The target was a universal stress protein from Terrilactibacillus.

Target sequence: MYNILVPVDGSEPSKRAINEALKLTKGREDQYQITLLYVSTSPAYFPIYAEDTTQLVLNVHELERAQGNKLLKTLKDQLHAESDVKVNTKHLLGSPAKEICQFAEKEKVDMIIMGNRGMGAFGKMILGSVSNRVIQEVNVPVLIVK

Starting minibinder sequence: MTEVIFFAPSSSFNDNEPARRALFAFLRALGLDEEVAEKVWEKAKEFAKSPELEHPKWEHDDPDVKIEIIPDDDKGFIAVAIRRKDQ

The two are predicted to dock like this:
């Protein structure tokens, strides 16, 4: 079983990454599984009152958790409508590049497929900070989709 | 036009089956035959063994795709850039 990790955030680049994963697995769906990974960032902290600050952080975490889970379900349903490939979803809280790299190592992912922002006005590709860090830190292939 | 870049550590281009499988699966999905995929893989292995040597730019260019192999000896990986040609 070949494990493909696809970090997603609902943007057009992340949707293009999903489409490339579908193309790669087409006709051989029983040899692959796809994990859709959403990473929520840490909320900002206000040093007002410890008790009030704690409750605010908890409320923001619940909102981000619900939004991320809804995105993952929508994308999984869309994938399932187009392919029989096995799809898992995972939601993590933290720094995107760090969580992607740690998940890929822990779960022994075979490949990462990521979206990237499109080219600028001069037509040259510029890697985002997340994708650039992931490429440098993982020991598996990374497919960048523009 | 969708552009895709395949990145893998230089060490993956020896006998690492996951990296080879990933590249061949992707090139197969583009409609390239196995002979072209093997040429791309063997050239990437050549660049991975000698990243500091001056190599001629290697590319595969046909009506549907352009493939370029780009070593990054500073960061220890090889990039295979694939550009689909629009109509």
């Amino acid at each position: 079983m070949y494990n493909i990790l696809v970090p997603v955030d609902g943007s057009e680049p992340s949707k293009r990454a999903i489409n490339e994963a579908l193309k790669l697995t087409k006709g051989r769906e029983d040899q692959y599984q796809i994990t859709l990974l959403y990473v929520s960032t840490s909320p900002a902290y206000f040093p007002i009152y410890a008790e009030d600050t704690t409750q605010l952080v908890l409320n923001v975490h619940e909102l981000e958790r619900a939004q991320g889970n809804k995105l993952l379900k929508t994308l999984k349903d869309q994938l399932h409508a187009e392919s029989d490939v096995k799809v898992n979803t995972k939601h993590l809280l933290g720094s995107p590049a760090k969580e992607i790299c740690q998940f890929a190592e822990k779960e022994k992912v075979d490949m990462i497929i990521m979206g990237n922002r499109g080219m600028g006005a001069f037509g040259k590709m510029i890697l985002g900070s997340v994708s650039n860090r992931v490429i440098q830190e993982v020991n598996v292939p990374v497919l960048i989709v523009k | 036009m969708t552009e895709v870049i395949f990145f893998a550590p230089s060490s993956s281009f020896n006998d690492n089956e996951p990296a080879r499988r990933a590249l061949f699966a992707f090139l197969r999905a583009l409609g390239l035959d196995e002979e072209v995929a093997e040429k791309v893989w063997e050239k990437a292995k050549e660049f991975a063994k000698s990243p500091e040597l001056e190599h001629p730019k290697w590319e595969h260019d046909d009506p549907d795709v352009k493939i370029e192999i780009i070593p990054d000896d500073d960061k220890g990986f090889i990039a295979v850039a694939i550009r689909r040609k629009d109509q």

All structures and binding outcomes described here were computed by models, and none was measured.

The first variant made the replacement Ala29Met in the binder's second helix, where alanine had only grazed the target's Lys23 and Leu24. It was a poorer predicted binder and was dropped. No reliable bound arrangement emerged, so the idea that methionine was too long for the gap between the helices remained an inference.

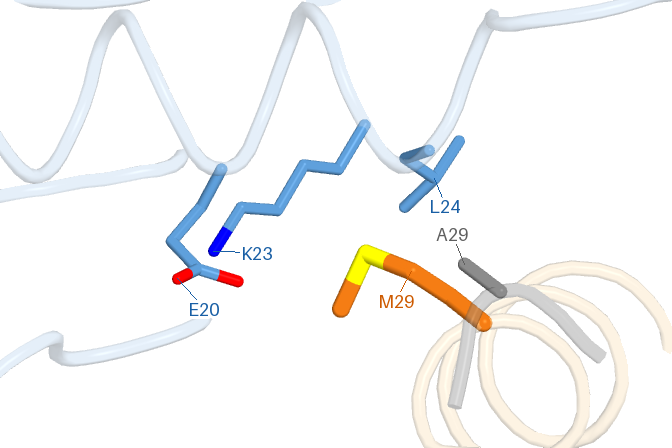
Ala29Met beside target Glu20, Lys23 and Leu24, with the old side chain gray, the new one orange and target residues blue. The close-ups each come from a single predicted structure, whose polar contacts are dashed; some don't hold up in repeat predictions, and the text doesn't count them.

In the same helix, Arg21Gln replaced an arginine that lay against the target's Tyr2. Predicted affinity held about level, and arginine stayed. Glutamine hardly reached the tyrosine, suggesting that this contact and the positive charge contributed little.

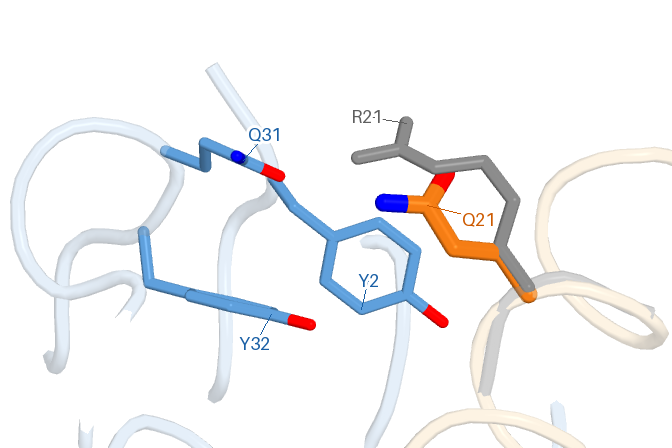
Arg21Gln near target Tyr2, Gln31 and Tyr32.

Ile5Met altered the binder's first strand, where isoleucine touched the target's Met125 and formed a backbone hydrogen bond with Ile144. The variant ranked about the same and was not kept. Methionine preserved both interactions, as might be expected when one hydrophobic side chain replaces another and strand pairing runs through the main chain.

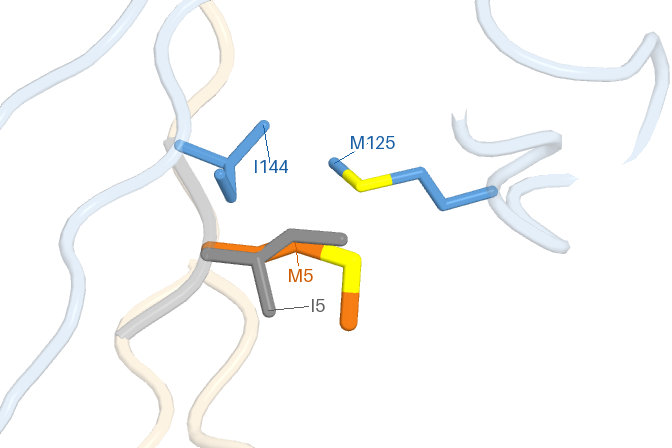
Ile5Met with target Met125 and Ile144.

The next variant combined Phe7Ile, Pro9Asn and Ala25Trp. Phe7 had rested on the target's Ile135 and Ile144 while pairing its backbone with Val142, Pro9 had contacted Asn139, and Ala25 had met Leu24. Predicted affinity fell sharply, and all three were discarded. The complex could not be modelled with confidence. Losing an aromatic ring, releasing proline's backbone restraint or inserting a bulky tryptophan could each have been responsible.

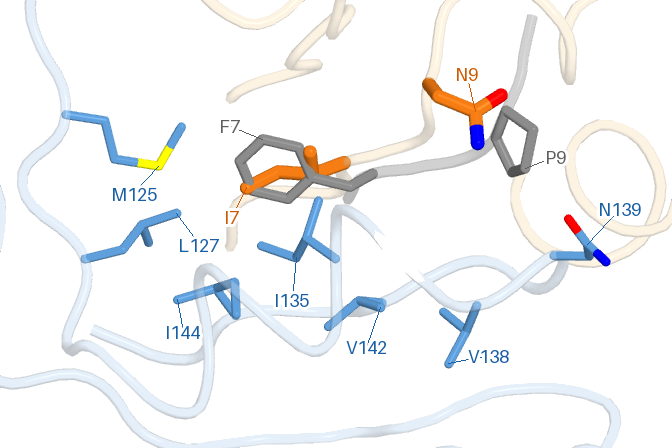
Phe7Ile and Pro9Asn among target Met125, Leu127, Ile135, Val138, Asn139, Val142 and Ile144.

Pro18Ala replaced a proline in the binder's second helix that just brushed the target's Tyr2. The ranking was essentially unchanged, so proline remained. Unlike proline, alanine has a backbone NH, and its main chain made a hydrogen bond to Tyr2, apparently of little value alone.

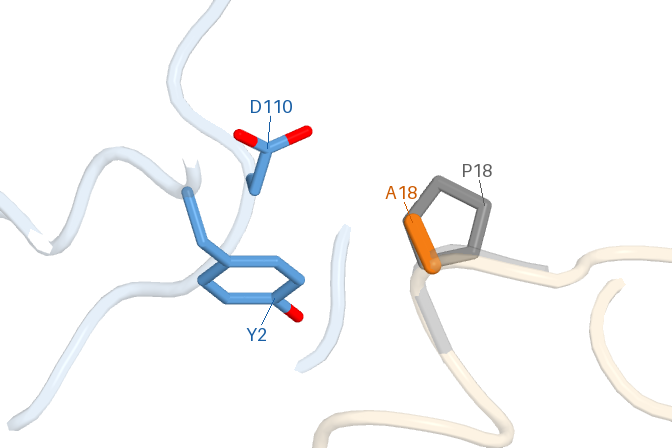
Pro18Ala near target Tyr2 and Asp110.

Pro18Trp put a large aromatic ring in place of the same lightly contacting proline. This variant ranked lower and was set aside. Its position on the target was uncertain, leaving no contacts to interpret, though the rigid ring may have been hard to accommodate.

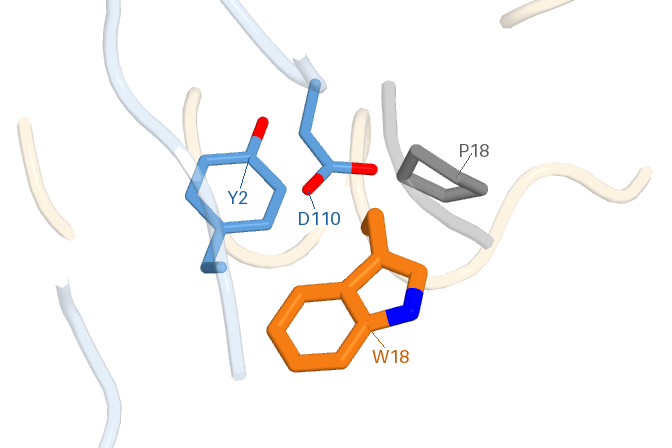
Pro18Trp near target Tyr2 and Asp110.

Pro18Arg gave that position beside the target's Tyr2 a long, positively charged side chain. Predicted affinity rose, and this became the best design so far. Arg18 made a backbone hydrogen bond to Tyr2 and also lay against the target's Asp110, forming a salt bridge with it. Since alanine had supplied the hydrogen bond without benefit, the flexible reach to an opposite charge was the likelier explanation.

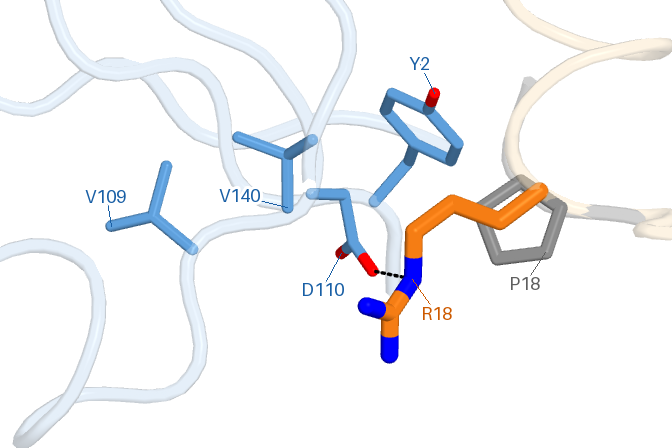
Pro18Arg with target Tyr2, Val109, Asp110 and Val140.

With Arg18 in place, Val4Ala shortened a first-strand side chain that sat against the target's Leu143. The result was a much better predicted binder, and it was carried forward. Ala4 touched Val145 instead, and contacts shifted elsewhere: the binder's Arg18 gained Val140 and Pro141, its Arg21 hydrogen-bonded to the backbone of Gln31, and its Phe6 lost Met111 and Leu143. Removing bulk may have let the binder settle more comfortably against the target.

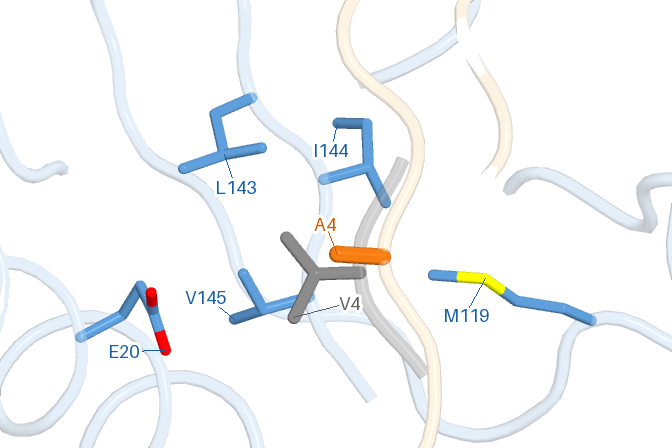
Val4Ala among target Glu20, Met119, Leu143, Ile144 and Val145.

Ala25Ile, Leu30Asn and Lys75Phe were then made together. Ala25 had touched the target's Leu24, Leu30 had no lasting partner, and Lys75, in a loop, had skimmed Asn132 and Gln136. The variant ranked below the best design so far and was dropped. Ile25 reached Tyr2, Leu24 and Tyr32, Asn30 hydrogen-bonded to Lys23, and Phe75 leaned on Gln136. However, the binder's Arg18 lost its hold on Tyr2 and its packing against Asp110. The added bulk may have displaced useful contacts, but no single replacement could be blamed.

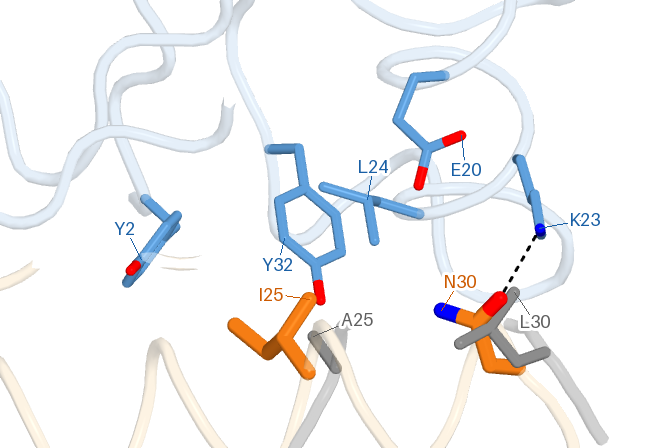
Ala25Ile and Leu30Asn near target Tyr2, Glu20, Lys23, Leu24 and Tyr32.

Another variant combined Ile5Thr, Ser12Phe and Leu30Asn. Ile5 had contacted the target's Met125 and paired with Ile144, Ser12 in the first helix had barely reached Asn139, and Leu30 lacked a steady contact. This was a better predicted binder, and all three replacements were retained. Thr5 kept the backbone bond but gave up Met125, Phe12 covered the nonpolar Val140 and Pro141, and Asn30 hydrogen-bonded to Glu20. The binder's Phe6 also regained Leu143 and its Ala29 settled on Leu24, while Arg18 left Tyr2. The new ring and hydrogen bond were both plausible contributors, but neither was tested alone, and Asn30 had also appeared in the preceding, poorer variant.

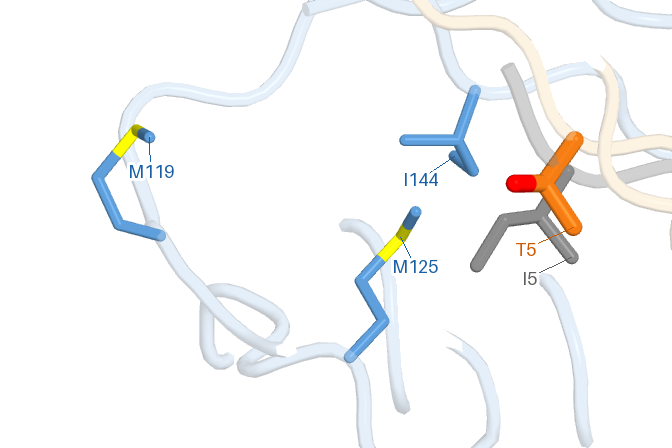
Ile5Thr near target Met119, Met125 and Ile144.

Phe6Leu replaced a first-strand ring that spanned the target's Pro141 and Leu143. Predicted affinity dropped steeply, so phenylalanine stayed. Leucine retained Leu143 but lost Pro141, and gains elsewhere, including a restored salt bridge from the binder's Arg18 to Asp110, did not compensate. This patch seemed to need the breadth of a ring as well as hydrophobicity.

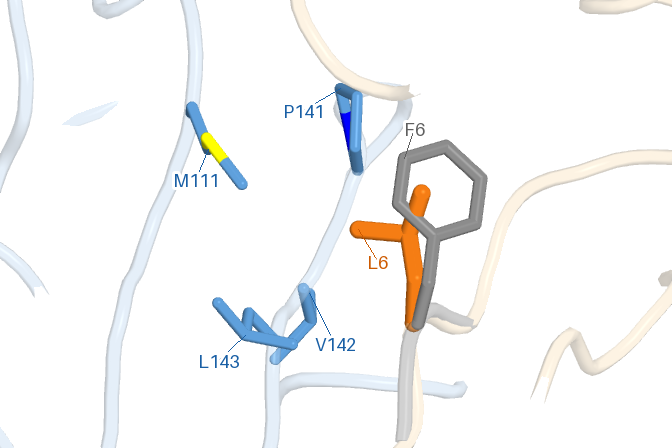
Phe6Leu with target Met111, Pro141, Val142 and Leu143.

Ala81Arg changed a residue in the binder's fourth strand that had no consistent contact with the target. The variant ranked far lower and was rejected. Arginine found no stable partner either, while the binder's Phe6 lost Leu143 and its Pro9 lost Asn139. A large charged group may have disturbed the binder's own sheet or its seating, an indirect effect that the contacts could not establish.

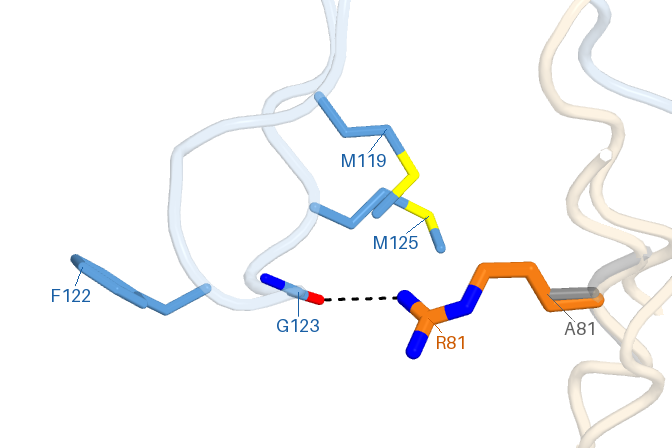
Ala81Arg near target Met119, Phe122, Gly123 and Met125.

Ala4Leu enlarged a binder residue that lightly touched the target's Glu20, Ile144 and Val145. It gave a much poorer predicted binder, and alanine was kept. Leucine pressed against Glu20 and Val145, but the binder's Asn30 lost its hydrogen bond to Glu20 and its Phe6 moved from Leu143 to Met111. With alanine having outranked both valine and leucine, the simplest reading was that this site had little room.

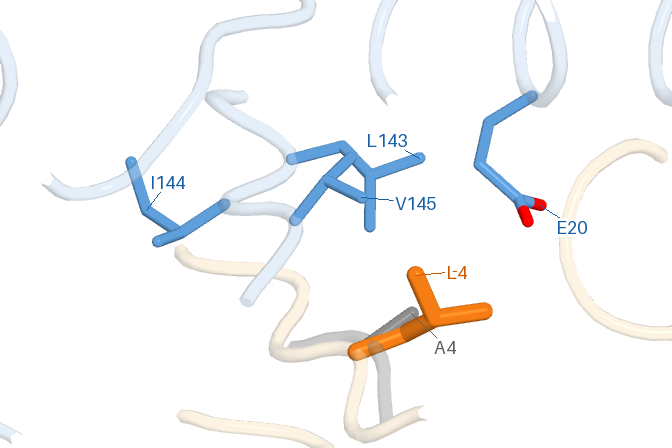
Ala4Leu beside target Glu20, Leu143, Ile144 and Val145.

Phe7Ser put a small polar group in place of the binder's ring against the target's Ile135 and Ile144, at a position whose backbone paired with Val142. Predicted affinity fell a long way, and the variant was discarded. No dependable model of the complex was obtained. Serine could in principle make the same backbone bond, so the loss probably came from uncovering the two isoleucines. The earlier variant containing Phe7Ile was consistent with this, though it carried other replacements.

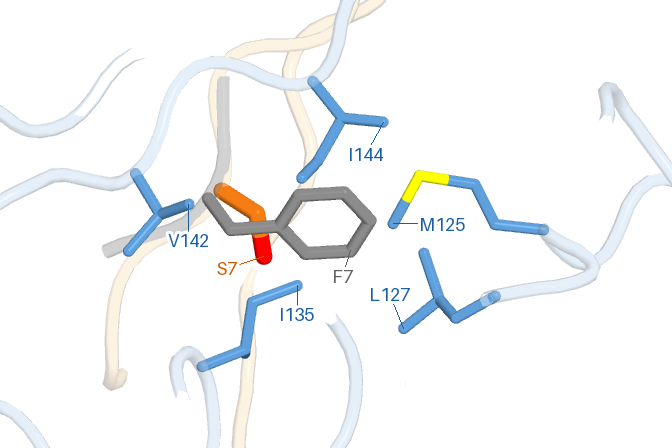
Phe7Ser among target Met125, Leu127, Ile135, Val142 and Ile144.

Glu68Ala removed a charge from the binder's third strand, where glutamate had made no persistent target contact. This variant ranked far lower and was not adopted. Ala68 and the binder's Lys66 now met the target's Phe122, while Phe6 lost Leu143 and Pro9 lost Asn139. The binder may have tilted toward Phe122 at the expense of its main interface, but why glutamate mattered so much was unclear.

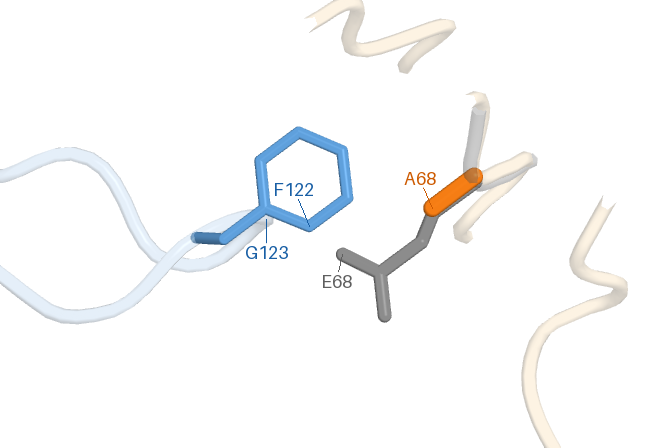
Glu68Ala near target Phe122 and Gly123.

Ala8Met, Ala25Ile and Ala29Gly replaced three binder alanines: Ala8 against the target's Pro141, Ala25 against Leu24, and Ala29 against Lys23 and Leu24. The combination was a poorer predicted binder and was dropped. Met8 still touched Pro141 and Ile25 spread across Tyr2, Leu24, Tyr32 and Met111, while Gly29 nearly lost both partners. Glycine may have weakened the helix or the larger residues may have crowded the interface, and these effects could not be separated.

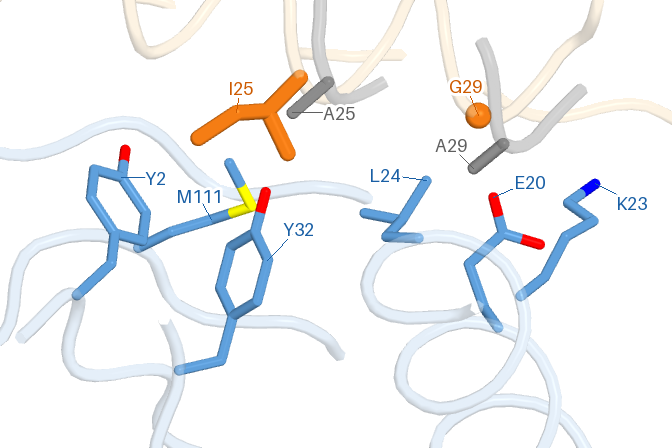
Ala25Ile and Ala29Gly with target Tyr2, Glu20, Lys23, Leu24, Tyr32 and Met111.

Phe77Ala removed a ring in the binder's fourth strand that rested on the target's Ile135 and Gln136. Predicted affinity fell heavily, and phenylalanine was retained. Alanine kept no steady contact, and the binder also lost Phe6's packing on Leu143 and Asn30's bond to Glu20. Phe77 probably worked with Phe7 to cover Ile135 and steady the whole interface.

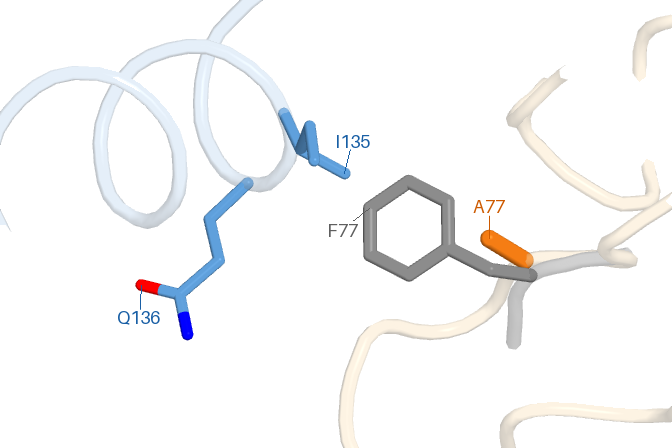
Phe77Ala beside target Ile135 and Gln136.

The best design overall carried Val4Ala, Ile5Thr, Ser12Phe, Pro18Arg and Leu30Asn. It was a far better predicted binder than the starting design, with a confidently modelled interface.

Final sequence: MTEATFFAPSSFFNDNERARRALFAFLRANGLDEEVAEKVWEKAKEFAKSPELEHPKWEHDDPDVKIEIIPDDDKGFIAVAIRRKDQ

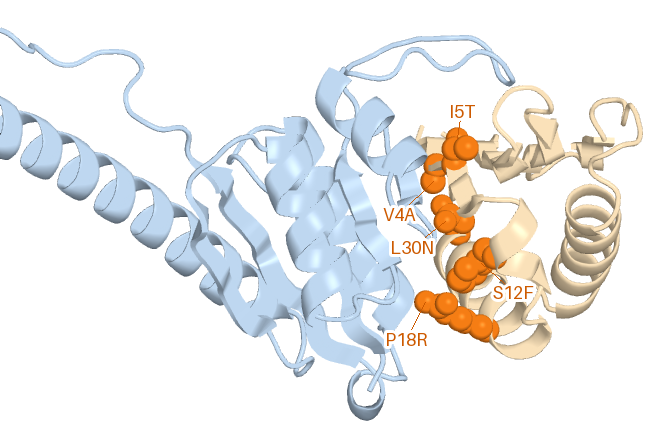
The final complex, with the target pale blue, the binder pale orange and side chains that differ from the start as orange spheres.

The predictions favored a binder strand paired along the target's edge, with the backbones of Glu3, Thr5 and Phe7 bonded to Lys146, Ile144 and Val142, and Glu3 adding a salt bridge to Lys146. Around that strand they favored aromatic cover for nonpolar patches: Phe6 on Pro141 and Leu143, Phe7 on Ile135 and Ile144, and Phe77 on Ile135 and Gln136. Binder position 4 did best with a small side chain, while positions 5 and 21 tolerated the changes tried. Arginine was preferred at position 18, although its salt bridge to Asp110 did not persist in the final model. Phe12 on Val140 and Pro141 and Asn30 facing Glu20 were supported only as part of a combination.

The replacements to avoid, by these predictions, were smaller side chains at binder positions 6, 7 and 77, bulk at 4 and 29, and tryptophan at 18. Every variant that enlarged Ala25 also ranked lower, though always with other replacements present. Glu68 and Ala81 were best left alone despite having no steady target contacts, and additional contacts did not by themselves make a better predicted binder.